# Shaping an antibody Fv against a PilZ domain-containing protein

Our target is a PilZ domain-containing protein from unclassified Candidatus Aminicenantes, possibly just one domain of it: MKNKNHQSPKRTVRPELTDGFHLPLPMEVEGKDAFGQNFKEKTSLTYISHYGSSFFLKTPVTLGEILRLSIDLPPKLTDNQPLKLILKGEVIFIENSRSQDGGRRVSTKFRSKYIIAPEKD

Our starting binder is this antibody Fv: VH: QVQLVQSGAEMKKPGSSVKVSCKASGGRFSLHDYDWVRQAPGQGLEWMGGIFPILGMPKYAEKFQGRLTITADRATNTAYMELSSLRFEDTAIYYCARLPNSWYLEDDEAYWGQGTLVTVSS VL: DIVMTQSPLSLPVTPGEPASISCRSNQSLEDDDGQNDLNWYLQRPGQSPQVLIYFASERAPGVPDRFSGSGSGTDFTLKISRVEAEDVGVYYCMQTLETLNTFGPGTKVDIK

Predicted structure:
Amino acid sequence: MKNKNHQSPKRTVRPELTDGFHLPLPMEVEGKDAFGQNFKEKTSLTYISHYGSSFFLKTPVTLGEILRLSIDLPPKLTDNQPLKLILKGEVIFIENSRSQDGGRRVSTKFRSKYIIAPEKD
Amino acid sequence: QVQLVQSGAEMKKPGSSVKVSCKASGGRFSLHDYDWVRQAPGQGLEWMGGIFPILGMPKYAEKFQGRLTITADRATNTAYMELSSLRFEDTAIYYCARLPNSWYLEDDEAYWGQGTLVTVSS
Amino acid sequence: DIVMTQSPLSLPVTPGEPASISCRSNQSLEDDDGQNDLNWYLQRPGQSPQVLIYFASERAPGVPDRFSGSGSGTDFTLKISRVEAEDVGVYYCMQTLETLNTFGPGTKVDIK
Repeated sequence: MKNKNHQSPKRTVRPELTDGFHLPLPMEVEGKDAFGQNFKEKTSLTYISHYGSSFFLKTPVTLGEILRLSIDLPPKLTDNQPLKLILKGEVIFIENSRSQDGGRRVSTKFRSKYIIAPEKD
Repeated sequence: QVQLVQSGAEMKKPGSSVKVSCKASGGRFSLHDYDWVRQAPGQGLEWMGGIFPILGMPKYAEKFQGRLTITADRATNTAYMELSSLRFEDTAIYYCARLPNSWYLEDDEAYWGQGTLVTVSS
Repeated sequence: DIVMTQSPLSLPVTPGEPASISCRSNQSLEDDDGQNDLNWYLQRPGQSPQVLIYFASERAPGVPDRFSGSGSGTDFTLKISRVEAEDVGVYYCMQTLETLNTFGPGTKVDIK
């Protein structure tokens, strides 16, 4: 019943673009898939605001699942240090159609503070 | 080393606005949150809001929604707050702070500006 | 809305004696990683605040061993094992669980 408010939000809030910050950005998404199994998938951040983000996922996920997002920050903004923006997002929208690459657009609402961290290989 | 230097004291009338600046030096300005905290005379600390400059992502305590605007200028390493529709109870010392928010960055210390006294009187 | 309370609001102390300050929230401050998102600050007279404790129990760099934090969930405690004159000031807990932060009302520690 409460999940009706999460369906199909056409939120048009766009991130403020700053010098050196251009979408898409490489990212990695991890969490539990629709079958309860852990997954980790590399993809691209296509939209971000202070409330949430969007990206494509080939891995099936469910509404309400909390995903860990690890976004590569542009080197220009980090003085060429390999830094990541890490945060958690709750899945609030999954586009029904698939892209040419086989992924669905997934939108998340942020559920954690963000962290700036060095890349760990 | 990191320093936060705020603009000087302000005398304001009810109904006006105040803009307070906070210039950061000695660190990577864009990679940290900058928060605004105020303290009315004889009162405790009150968190007002903050900003993450790299994404331009301000956040506000509900109490200040609609009156408070927080911005950052990456070219000058300066965070700003502007509080509008001032009332007598807005008389306070306003602090900017860089509070720790990351496990993985080398510098996890808190840094506070010297404070800016804003006095609202007729 | 997370509401923070502290007890006592005023704490007269004798140097060399222990002191204990309680902080309580109306909801759990434990995050998804099992950390308690609660910090402690000291504001000495005429000074800006300084952080003492991160994550309920981790002392910030340079903070003496006499300060310790404990607790989890909704109940947290800051202890000073032997109060010194320089420990006078107002102690605040602050929740950092969500994107918004909240200070407790403060506990004024003063010499009797």

Let's get to know the site. H: and L: mark the binder's heavy and light chains, each numbered sequentially, and unprefixed residues belong to the target. CDR-H2 rests on a largely hydrophobic surface that includes F21, L73, L77, L85 and Y114. CDR-H3 lies along the strand from I116 to P118, CDR-H1 hydrogen-bonds to Q81 and Y114, and the light chain meets K88 and K113.

Every structure and binding effect here is a model's prediction, not an experimental finding. We compare each mutant with the parent sequence, meaning the best design so far.

## 1. L:T96W

We begin with L:T96W, and predicted binding is essentially unchanged. In CDR-L3, the threonine hydrogen-bonds to K113 through both backbone and side chain, whereas tryptophan lies against the lysine. Packing may make up for the lost polar contacts. We keep the threonine.

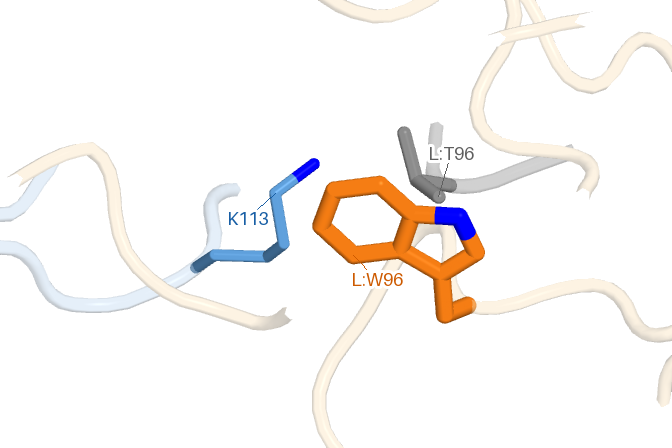
L:T96W beside target K113, with the old side chain in gray, the new one in orange and target residues in blue. In every panel, a dashed line is a polar contact in that particular model; only those that persist from model to model count as bonds in the text.

## 2. H:L55E

H:L55E brings a large predicted loss. This CDR-H2 leucine packs against F21, and with glutamate there is no reliable pose to inspect. A likely reason is the cost of stripping water from a carboxylate to place it on a hydrophobic surface. Leucine stays.

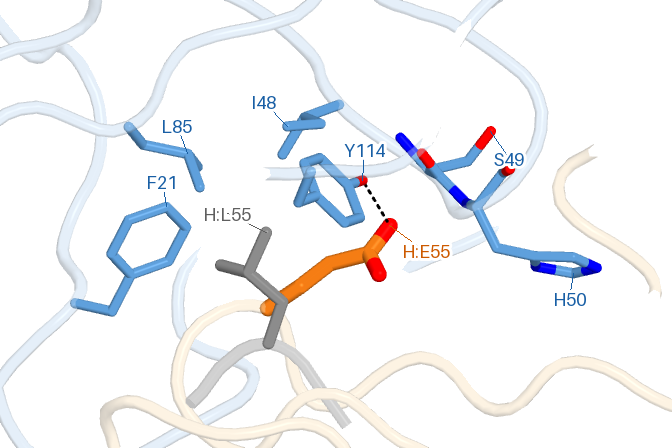
H:L55E with target F21, I48, S49, H50, L85 and Y114.

## 3. H:I51K + H:F52L + H:L55F

Together, H:I51K + H:F52L + H:L55F give a predicted loss. Within the parent's CDR-H2, H:I51 has no persistent target contact, H:F52 sits on L85, Y114 and I116, and H:L55 meets F21. The mutant's placement is too uncertain to read new contacts, and we cannot single out a culprit. None of these mutations goes forward.

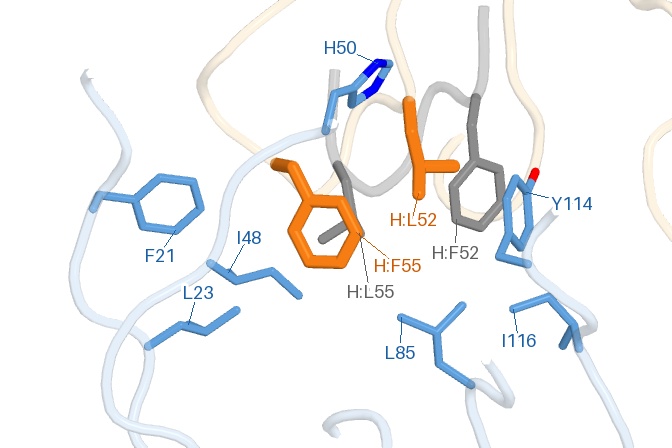
H:L55F and H:F52L amid target F21, L23, I48, H50, L85, Y114 and I116.

## 4. H:L55F

On its own, H:L55F leaves predicted binding about level. Where leucine touches F21, phenylalanine reaches L23, L25, I48 and L85. The pose shifts, and H:K59 replaces H:M57 against H50. So this spot seems to accept a larger hydrophobic group, though the wider contact earns nothing. The parent sequence stands.

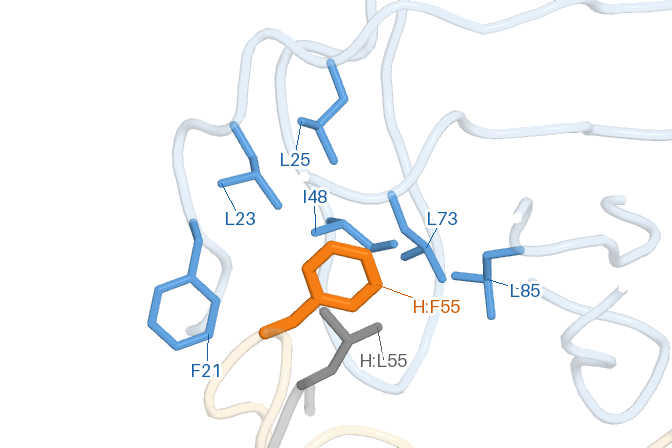
H:L55F among target F21, L23, L25, I48, L73 and L85.

## 5. L:T99S

For L:T99S, the prediction is neither gain nor loss. This CDR-L3 threonine only grazes S112, and in a shifted pose serine brushes K113 and Y114. With such light contact, the missing methyl group probably matters little. We retain threonine.

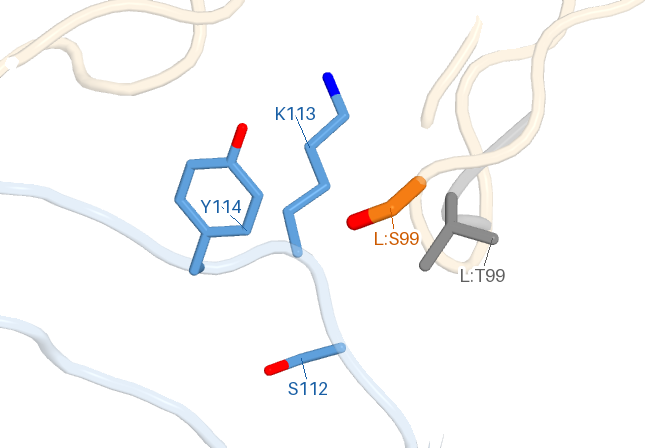
L:T99S near target S112, K113 and Y114.

## 6. H:N101I + H:S102T + H:L105I

The combination H:N101I + H:S102T + H:L105I makes no appreciable predicted difference. All lie in CDR-H3. H:101 stays at the fringe, moving from Y114 and I115 toward K113 and Y114. H:102 trades its hydrogen bond to the I116 backbone for packing on Y114, while H:105 adds L83 and A117 to its I116 contact. The pose shifts, bringing H:K59 against H50. Added packing may offset the lost bond, and we leave the parent as it is.

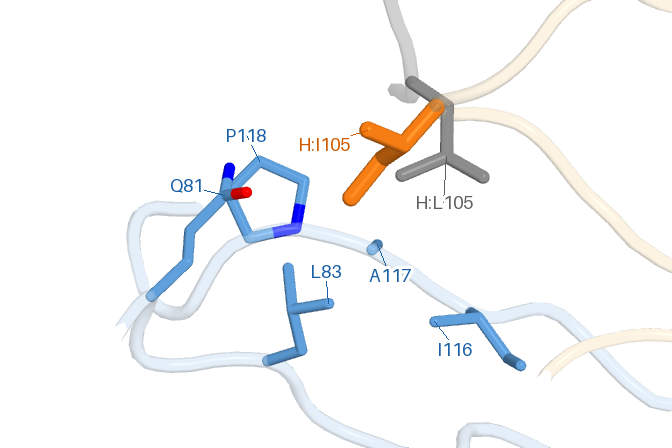
H:L105I with target Q81, L83, I116, A117 and P118.

## 7. H:W103R

With H:W103R we get a predicted gain. The CDR-H3 tryptophan only skims I115, and arginine makes no lasting target contact, so direct interactions don't explain it.

Look at the surroundings instead. H:N101 gains a hydrogen bond to the Y114 backbone, and L:D32 takes over the K88 salt bridge from L:D33. L:T99 now packs against K113, while L:T96 loses its side-chain bond there. Perhaps replacing a bulky ring with a water-friendly side chain lets the loops settle differently. This mutant becomes the parent sequence.

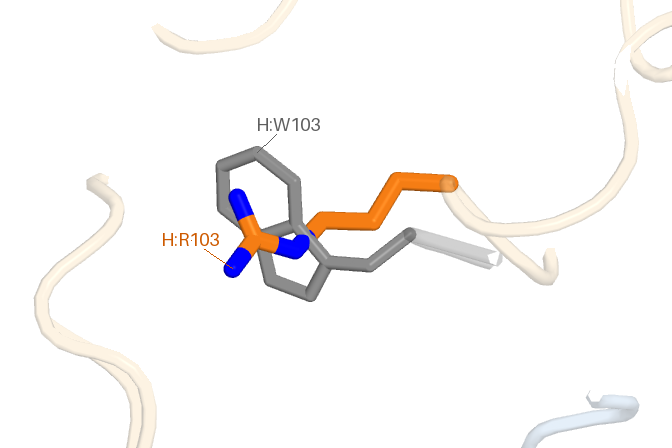
H:W103R, with no target residue near enough to be drawn.

## 8. H:F52L

Next comes H:F52L, which yields a predicted gain. In the current parent, phenylalanine packs against L85 and I116, whereas leucine contacts Y114 and I116. Meanwhile, the H:N101 backbone gains a hydrogen bond to K113, and H:S102 loses its bond to the I116 backbone. A smaller, more flexible hydrophobic group may fit this surface more comfortably. We carry it forward.

Think back to mutant 3. Neither H:F52L nor H:L55F hurts when tried singly, which casts suspicion on H:I51K, although the combination or the different parent could also be responsible.

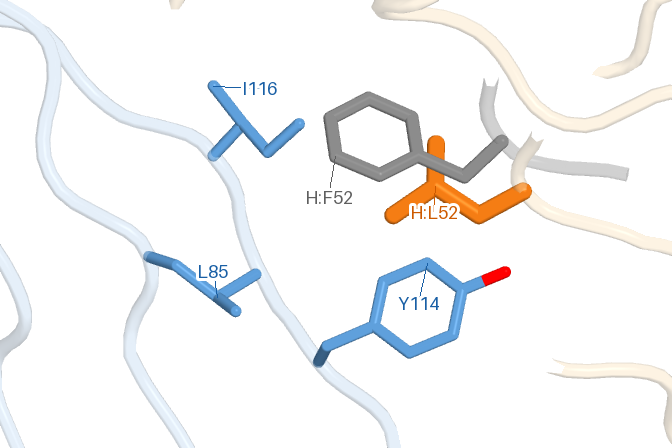
H:F52L beside target L85, Y114 and I116.

## 9. H:L105Y

The predicted loss from H:L105Y is large. Leucine here packs against L83 and I116. Tyrosine keeps L83, reaches P118 and hydrogen-bonds to Q81, but gives up I116. Farther away, H:R28 and H:L31 lose T78, and H:M57 loses H50. The longer ring may keep other loops from seating properly, at a cost its new bond cannot repay. We stay with leucine.

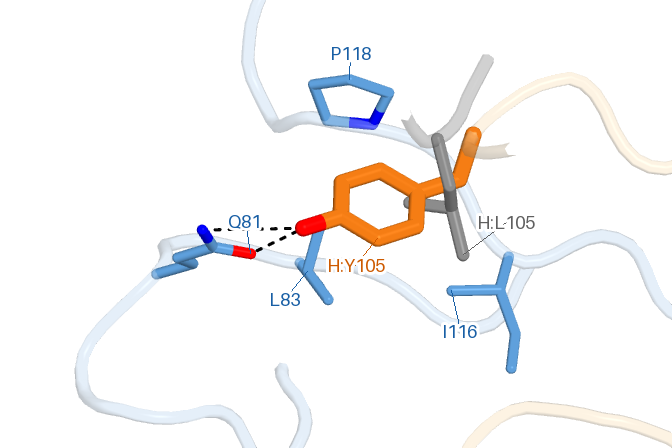
H:L105Y with target Q81, L83, I116 and P118.

## 10. L:T96D

L:T96D results in a predicted loss. Aspartate preserves the threonine's backbone hydrogen bond to K113 and adds a salt bridge, which sounds attractive. But although H:M57 gains a backbone bond to Y114, H:R28 and H:L31 lose T78, and H:L105 leaves L83. One reading is that the charge pair favors a position that loosens the heavy chain's grip. The mutation is dropped.

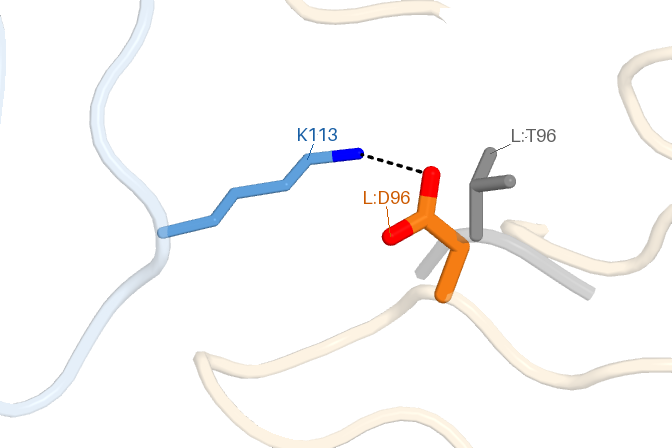
L:T96D next to target K113.

## 11. H:R28L + H:L55A + L:L97P

Combining H:R28L + H:L55A + L:L97P produces a large predicted loss. In the parent, H:R28 of CDR-H1 hydrogen-bonds to Q81 and the T78 backbone, H:L55 covers F21 and L85, and L:L97 of CDR-L3 just reaches K113. The mutant has no dependable pose. Leucine cannot make arginine's side-chain bonds, alanine offers little hydrophobic surface, and proline constrains a backbone. Any of these could contribute, and we adopt none.

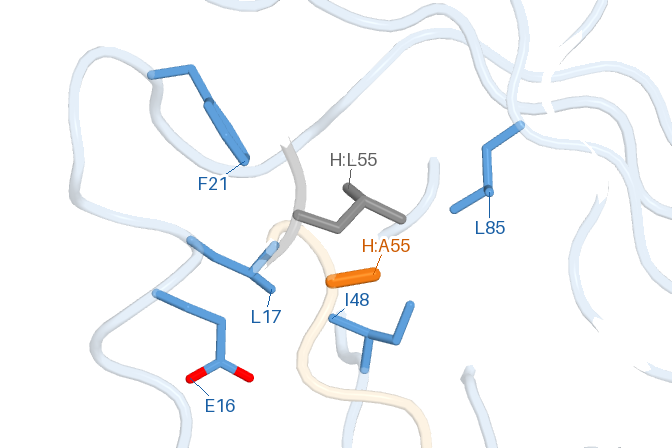
H:L55A with target E16, L17, F21, I48 and L85.

## 12. H:G56D + H:M57L + H:P58T

From H:G56D + H:M57L + H:P58T, all in CDR-H2, comes a predicted gain. Glycine has no stable contact, and aspartate only brushes P15 and E16. Methionine packs against S49, H50, F110 and Y114, while leucine settles on I48, S49 and Y114. H:58 grazes H50 both before and after.

Around them, H:L55 exchanges L85 for L73. H:N101 loses its backbone bond to K113, but both it and H:S102 now hydrogen-bond to the I116 backbone. Replacing glycine and proline may reshape the loop, and leucine may pack more neatly, but we cannot divide the credit. The whole set enters the parent sequence.

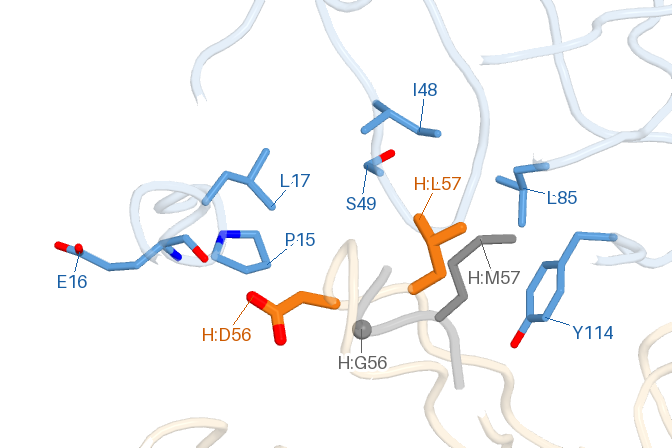
H:M57L and H:G56D with target P15, E16, L17, I48, S49, L85 and Y114.

## 13. H:I54V + H:S102G + H:L105Y

H:I54V + H:S102G + H:L105Y leads to a predicted loss. In CDR-H2, valine keeps isoleucine's contacts with L73 and L77 but misses P74. Glycine forfeits serine's packing on I115 and its bond to the I116 backbone, and tyrosine again retains L83 while swapping I116 for P118.

H:R28 gains a salt bridge to D79 and H:T58 a backbone bond to H50, yet H:L31 loses T78, H:N101 loses I116 and H:Y104 loses A117. A weaker hold on the strand is a plausible cause. Mutant 9 makes tyrosine a suspect, though its share here is unknown. We keep the parent.

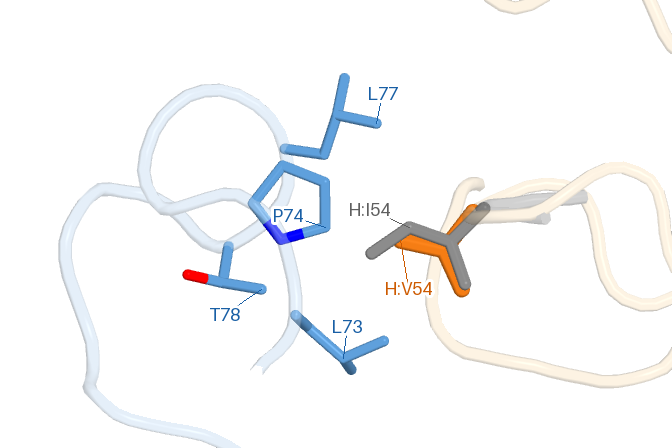
H:I54V near target L73, P74, L77 and T78.

## 14. H:S30N

With H:S30N, predicted binding holds roughly steady. Both serine and asparagine make only glancing contact with L77 from the edge of CDR-H1. H:S102 gains packing on I116, while H:L31 loses T78 and H:N101 loses its I116 backbone bond. This peripheral spot seems to tolerate either small polar residue, so serine remains.

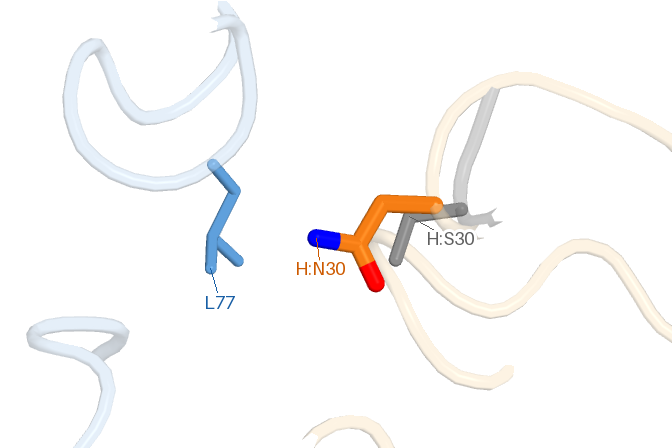
H:S30N beside target L77.

## What this target wants

Our best design is mutant 12, carrying H:F52L + H:G56D + H:M57L + H:P58T + H:W103R: VH: QVQLVQSGAEMKKPGSSVKVSCKASGGRFSLHDYDWVRQAPGQGLEWMGGILPILDLTKYAEKFQGRLTITADRATNTAYMELSSLRFEDTAIYYCARLPNSRYLEDDEAYWGQGTLVTVSS VL: DIVMTQSPLSLPVTPGEPASISCRSNQSLEDDDGQNDLNWYLQRPGQSPQVLIYFASERAPGVPDRFSGSGSGTDFTLKISRVEAEDVGVYYCMQTLETLNTFGPGTKVDIK

It shows a large predicted gain over the start, with moderate confidence in the modelled interface.

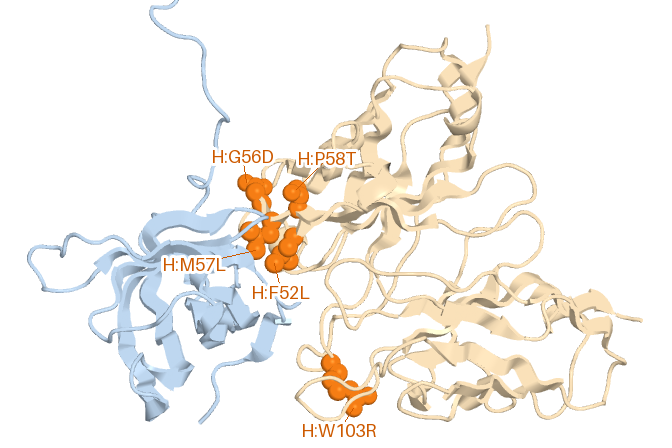
The final complex, with the target in pale blue, the binder in pale orange and side chains that differ from the start as orange spheres.

The predictions favor a hydrophobic CDR-H2 face: leucine at H:52 against Y114 and I116, isoleucine at H:54 against L73, P74 and L77, and leucine at H:55 against F21 and L73. Leucine at H:57, on I48, S49 and Y114, is supported only together with H:D56 and H:T58.

In CDR-H3, the favored design uses small polar H:N101 and H:S102 to bond to the backbone from Y114 to I116. H:Y104 covers I115 through P118, and aliphatic H:L105 meets L83 and I116. At H:103, which lacks steady contact, arginine is preferred to tryptophan.

Around this core, H:R28 bonds to Q81, H:L31 packs against T78 and L83, H:D33 bonds to Y114, and L:D32 and L:D37 pair with K88 and K113. None of these is tested alone.

The predictions argue against glutamate at H:55, tyrosine at H:105 and aspartate at L:96. In those last two cases, an appealing new polar contact comes with lost packing elsewhere, so judge each mutation by the whole interface.